Designing a Minibinder for a Planctomycetia Methyltransferase Domain

A phenylalanine flanked by two prolines sits in a loop of the target, a Methyltransf_11 sequence from Planctomycetia that may be one domain of a larger protein. Nearby strands extend this greasy patch and offer a backbone edge for hydrogen bonding.

Target: MVAQLLLNLGGEGEIPGVINQQGQWVLAPGWRCSRDGRTFQDLVNDGHVFIICMNTQLPFPDASVDVVYTNGVPIDRNSLLGPGVQSSEIKRILKSGGLWIADYGAVTWTKP

Starting binder: QVDFRLYMRIFRRVLRRNFGVDISDEDILRNFNDVRFVLPDSVIDELLEDDDDDDDDEDDEEYRRMLRRMRERNRRR

A model of the two together, with the target as the first chain:
Amino acid sequence: MVAQLLLNLGGEGEIPGVINQQGQWVLAPGWRCSRDGRTFQDLVNDGHVFIICMNTQLPFPDASVDVVYTNGVPIDRNSLLGPGVQSSEIKRILKSGGLWIADYGAVTWTKP
Amino acid sequence: QVDFRLYMRIFRRVLRRNFGVDISDEDILRNFNDVRFVLPDSVIDELLEDDDDDDDDEDDEEYRRMLRRMRERNRRR
């Protein structure tokens, strides 16, 4: 199996084998997973890896990520929690031929 | 500062060991912006069991203490 770098922006552990990116809002005591109401610590204890960083500047080099997932997250617009995911950052970090898979697989974009 | 160096070490090691990606410190520095990993116990345990000698310096004890503190936080819920 070829090792791949898989990134789920706004991820809650719904995709296996990925780094889940989240903003600092998941650290607030009242935050709950949107799918099932689990706490952030519950998600971590279930075995999911998280990277906490800004949606507007992802800590990955250009053309370094194989697959980016975005499932039900604001893209190129603000949310109540702050700036949404930036499509320019997604396009920057993806490898040529890499995949952006949106909305649980409903939309797939391949970087040229 | 110790915190910056420790975060860089965690970032590089997680990418290498859990995702098979080697990334240079220079690349990380260009994109680093208040980044923090939050890791499950299984990943922390793997990192603590690592006998890799390439970072055997004075920061290694502090790095291991930070990993153990992260694991204790996971236990408290």

Every structure here is computed, so read each effect on binding as a prediction and not a measurement.

At the outset, the 77-residue binder rests Phe11, in its first helix, against target Ile51 and Phe60, the phenylalanine just described. Binder Arg36 and Val38 lie in a short strand that pairs with the backbone of target Ile52 and Phe50. Each candidate carries one swap and is compared with the current lead, the best design so far, which is initially the starting binder.

The F37L mutant is predicted to bind the target about as well as the current lead. Phe37, in the binder's strand, lies against target Val49 and Ile51, whereas leucine only grazes target Phe50. Elsewhere, binder Arg30 gains a salt bridge to target Asp62 but nears the like charge of target Arg92. The ring appears dispensable, and the lead is unchanged.

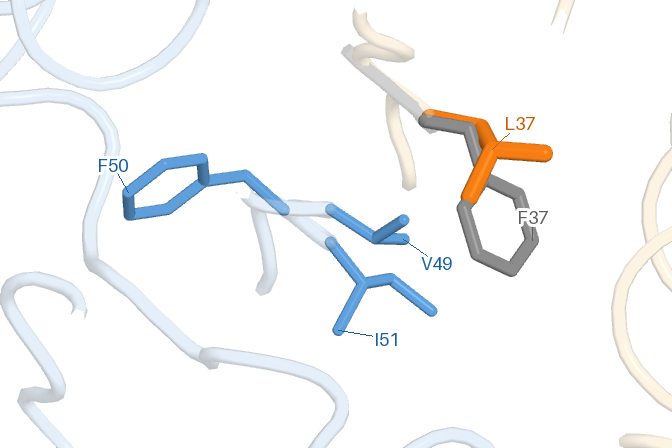
F37L beside target Val49, Phe50 and Ile51, with the old side chain gray, the new one orange and target residues blue. Each close-up shows one of several predicted models, with close polar atoms joined by dashes; some don't hold up in repeat predictions, and the text doesn't count them.

There is reason to expect that R77N makes binding neither appreciably stronger nor weaker. Arg77, at the binder's C-terminus, leans on target Gln41, while the shorter asparagine just brushes target Asn45. Chain ends are often mobile, which may be why this contact matters little. The lead keeps arginine.

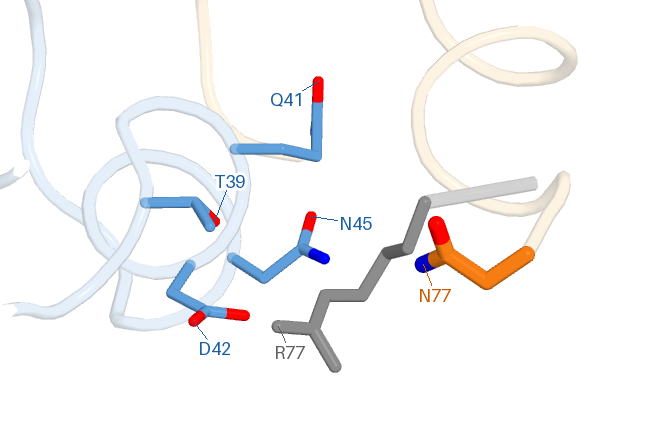
R77N with target Thr39, Gln41, Asp42 and Asn45.

If N31G is engineered into this binder, the target should find it a looser partner. Asn31, in the binder's second helix, sits against target Pro59 and Phe60 and hydrogen-bonds to the Phe60 backbone. Glycine makes no lasting contact, and binder Phe19 also loses touch with target Val18. Removing the side chain probably costs both grip and helix stability, so the swap is dropped.

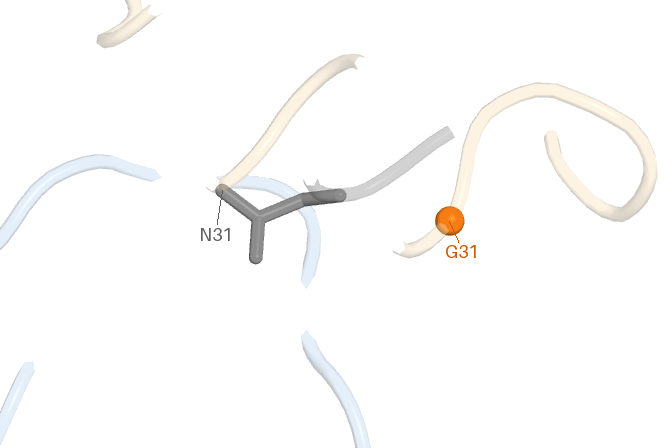
N31G, with the old binder laid onto the new pose and no target residue near enough to draw.

Between F37V and the current lead, the predicted advantage in binding goes to the variant. Like leucine, valine gives up the ring's contacts with target Val49 and Ile51 and merely skims Phe50. This time, however, binder Arg36 settles against target Leu27 and Ile52, and binder Leu39 against Val49. Valine branches at its beta carbon and favors strands more than leucine does, so it may help by seating its neighbors. This candidate becomes the lead.

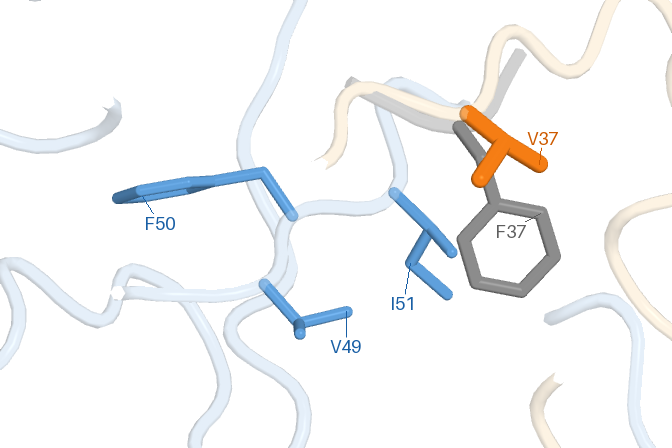
F37V with target Val49, Phe50 and Ile51.

Given F19H, the model would expect improved binding. In the lead, Phe19 of the first helix touches target Leu5, Val18 and Ile19. Histidine keeps the Leu5 contact and hydrogen-bonds to the backbone of target Ala3 and Gln4. Binder Leu15 also reaches target Phe60, although binder Val21 leaves Leu5. A ring with polar nitrogens seems well suited to a spot where exposed backbone adjoins a greasy side chain. F19H joins F37V in the lead.

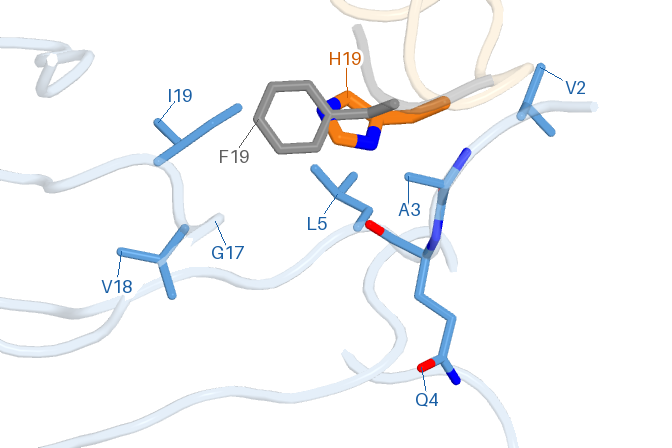
F19H with target residues including Ala3, Gln4, Leu5, Val18 and Ile19.

The N74Y mutant should bind the target less avidly than the current lead. Asn74, in the binder's fourth helix, hydrogen-bonds to target Gln41 and makes a backbone hydrogen bond with target Asn45. Tyrosine replaces these with packing against Gln41 and Val44, while binder Asp34 gains a backbone hydrogen bond to target Gln24. This amide-rich target helix apparently prefers a small polar partner to a bulky ring. Asn74 stays.

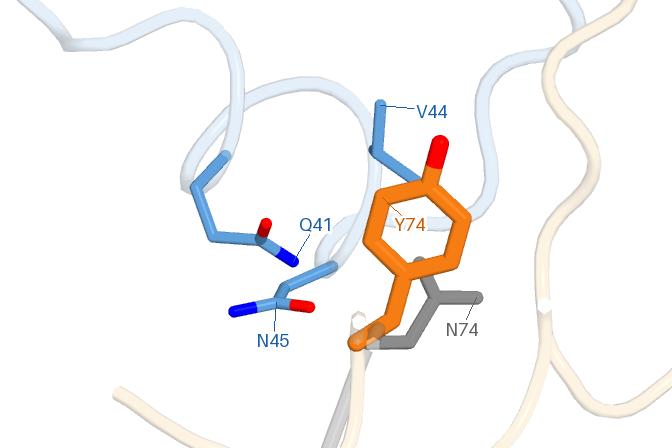
N74Y with target Gln41, Val44 and Asn45.

There is reason to expect that R73D weakens binding. Arg73, also in the fourth helix, has only a glancing contact with target Gln41, and aspartate has no steady one. Binder His19 and Val21 pick up target Ile19 and Leu5, respectively, so the contacts explain little. The charge reversal or aspartate's poor fit in helices may be responsible. The swap is discarded.

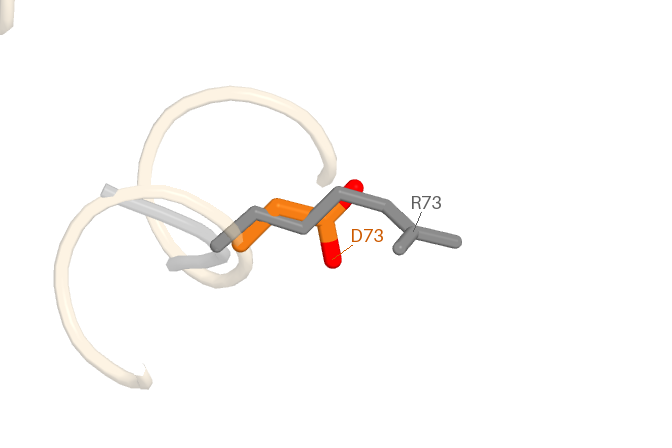
R73D, with no target residue within drawing range.

With H19M built in, the binder is predicted to be a looser partner for the target. Methionine nestles among target Leu5, Leu6 and Ile19 but forfeits histidine's hydrogen bonds to Ala3 and Gln4. Binder Leu15 shifts from target Phe60 to Ile19, and binder Val21 regains Leu5. Since both phenylalanine and methionine trail histidine, backbone hydrogen bonding is probably worth more here than extra nonpolar contact. The lead retains His19.

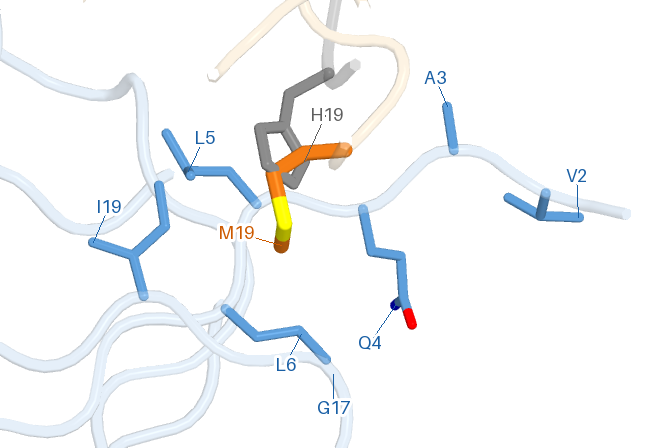
H19M with target residues including Ala3, Gln4, Leu5, Leu6 and Ile19.

Setting N18E against the current lead, the computed advantage in binding lies with the lead. Asn18, in the binder's first helix, forms a backbone-to-backbone hydrogen bond with target Ala3. Glutamate holds no steady contact, and binder Leu15 loses target Phe60 while binder His19 gains target Ile19. Glutamate has the same backbone atoms, so the lost bond suggests that this part of the helix has shifted. Asn18 is kept.

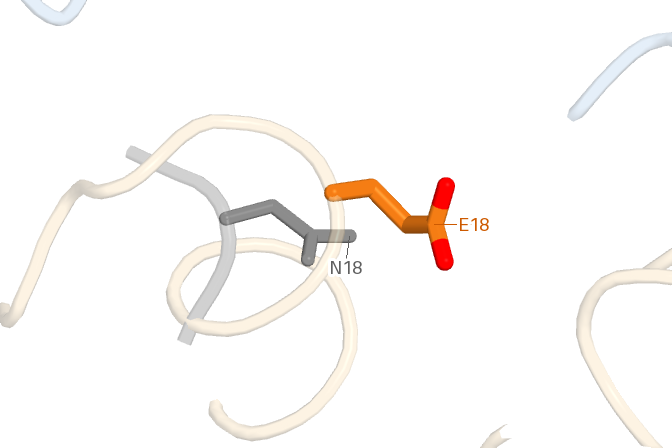
N18E, with no target residue close enough to show.

Given R17A, the model would expect sharply diminished binding. Arg17, in the same helix, makes only a fleeting contact with target Val2. Alanine loses it, and binder Val21 gains target Leu5. These small changes do not explain so large an effect, though arginine might support the binder's own fold or charge balance. The candidate is set aside.

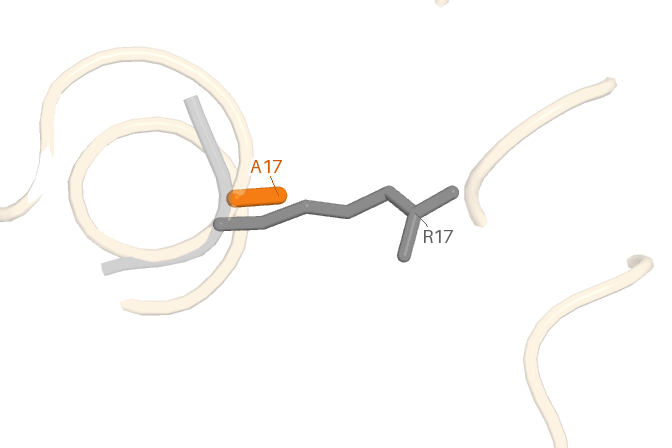
R17A, with no target residue near enough to appear.

The P40W mutant is predicted to bind far less avidly than the current lead. Pro40, in the loop after the binder's strand, fits against target Gly47, His48 and Val49. With tryptophan, the binder cannot be placed on the target with confidence, so its new contacts are unknown. The large ring may not fit where compact proline does, and the loop also loses proline's rigidity. Pro40 remains.

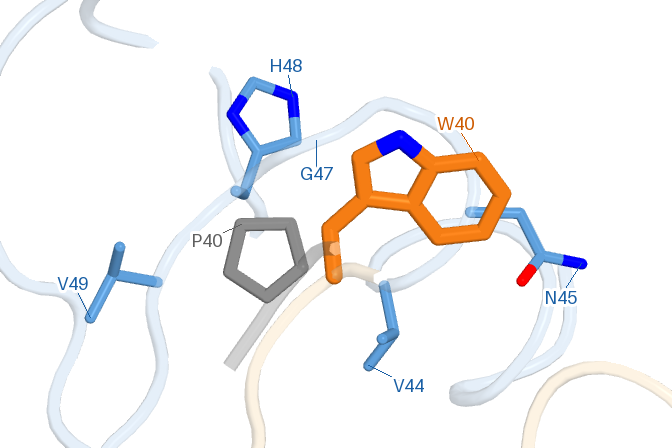
P40W with target Val44, Asn45, Gly47, His48 and Val49.

There is reason to expect that N31R strengthens binding. In the current lead, Asn31 has only a backbone hydrogen bond with target Gln57. Arginine preserves it, forms a salt bridge with target Asp62 and lies along target Arg92. Binder His19 also gains contact with target Ala3, and binder Phe32 with target Phe60. The salt bridge and added packing plausibly outweigh repulsion between the arginines. The lead now carries F37V, F19H and N31R.

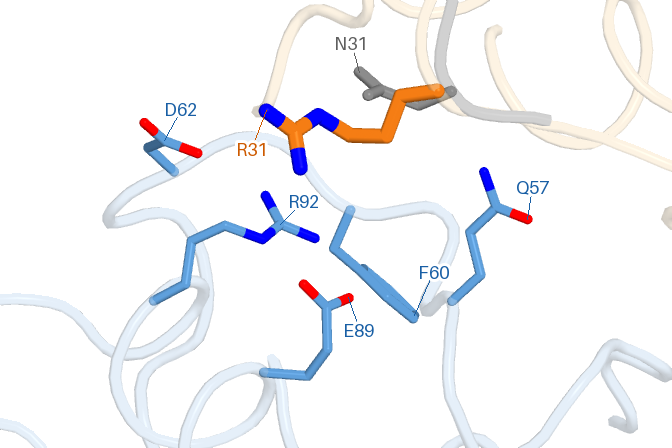
N31R with target Gln57, Phe60, Asp62, Glu89 and Arg92.

If R31A is introduced, the target should find the binder a looser partner. Alanine touches target Pro59 but loses arginine's links to Gln57, Asp62 and Arg92, and binder Phe32 lifts off Pro59 and Phe60. Binder Asp27 gains target Pro61, while binder Arg30 meets Gln57 and approaches the like charge of Arg92. Alanine suits helices, so lost interactions are a likelier cause than a weakened helix. The lead is unchanged.

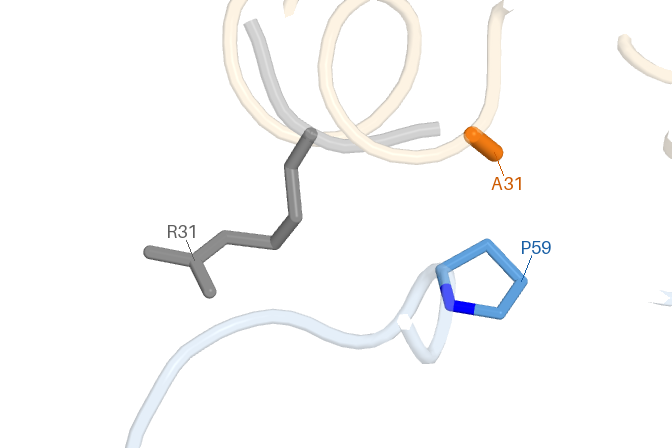
R31A with target Pro59, the old binder laid onto the new pose.

In a comparison of R31Y with the current lead, predicted binding favors the lead. Tyrosine rests on target Pro59 and hydrogen-bonds to target Arg92, but the Asp62 salt bridge and Gln57 bond disappear. Binder Asn18 and His19 also release target Ala3, with His19 gaining target Ile19. Bulk and hydrogen bonding evidently fall short of a long, positive side chain here, and Arg31 stays.

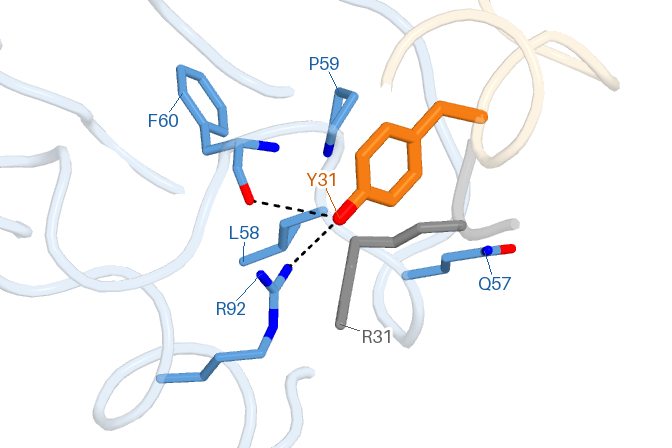
R31Y with target Gln57, Leu58, Pro59, Phe60 and Arg92, the old binder laid onto the new pose.

Given I23P, the model would expect greatly diminished binding. Ile23, in the loop between the binder's first and second helices, touches target Pro61, and so does proline. The differences lie elsewhere: binder Asn18 and His19 lose target Ala3, binder Phe11 and His19 gain target Ile19, and binder Val21 gains target Leu5. Proline's restricted backbone may reshape the loop and displace the first helix. The swap is not kept.

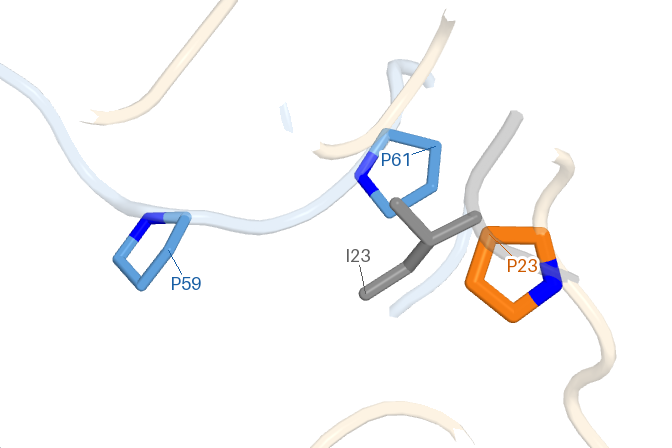
I23P with target Pro59 and Pro61.

The F11M mutant should bind much less avidly than the current lead. In the lead, binder Phe11 spans target Ile51, Pro59 and Phe60, whereas methionine reaches only Ile51. Binder Asn18 and His19 again lose their hold on target Ala3. A flat, rigid ring probably covers this patch and steadies the first helix in a way a flexible chain cannot. Phe11 is retained.

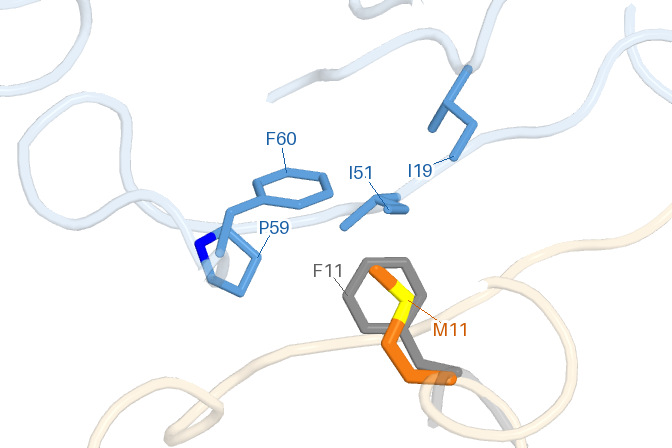
F11M with target Ile19, Ile51, Pro59 and Phe60.

There is reason to expect that P40A makes binding far weaker. Alanine keeps the binder loop's contact with target Gly47 but loses His48 and Val49, and binder Asn74 loses its backbone hydrogen bond with target Asn45. Because both a small and a large replacement fare badly, proline's particular shape and stiffness seem to matter more than size alone. The lead keeps Pro40.

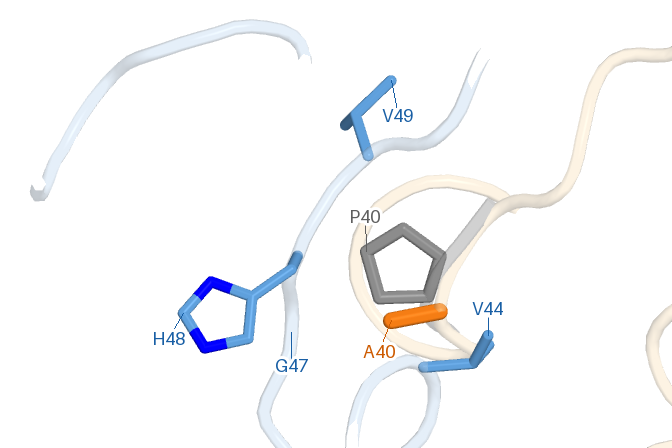
P40A with target Val44, Gly47, His48 and Val49.

The best design overall combines F37V, F19H and N31R. It is predicted to bind far better than the starting binder, and its interface is modeled with confidence.

Final binder: QVDFRLYMRIFRRVLRRNHGVDISDEDILRRFNDVRVVLPDSVIDELLEDDDDDDDDEDDEEYRRMLRRMRERNRRR

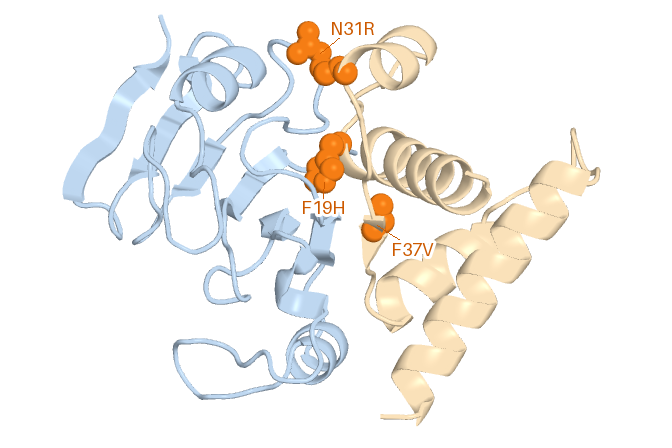
The whole final complex, with the target pale blue, the binder pale orange and the side chains that differ from the start as orange spheres.

For this target, the predictions favor a nonpolar center with well-placed polar contacts around it. Binder Phe11 supplies an aromatic ring for target Ile51, Pro59 and Phe60, with binder Leu15, Phe32 and Val35 covering the same patch and Ile23 meeting target Pro61. Along the target's strand edge, binder Arg36 and Val38 provide backbone pairing, position 37 does best with small, branched valine, and position 40 calls for proline against target Gly47, His48 and Val49.

At the rim, the predictions favor binder Asn18 and His19 for hydrogen bonds to the target's N-terminal backbone, Arg31 for a salt bridge to target Asp62, and Asn74 for target Gln41 and Asn45. Binder Arg17 and Arg73 are worth keeping despite their sparse contacts, while position 77 tolerates asparagine. The modeled outcomes argue against trading hydrogen bonds for bulk at binder positions 19 and 74, removing the positive charge at 31, placing acids at 18 or 73, putting proline at 23, and giving up the rings of Phe11 and Pro40.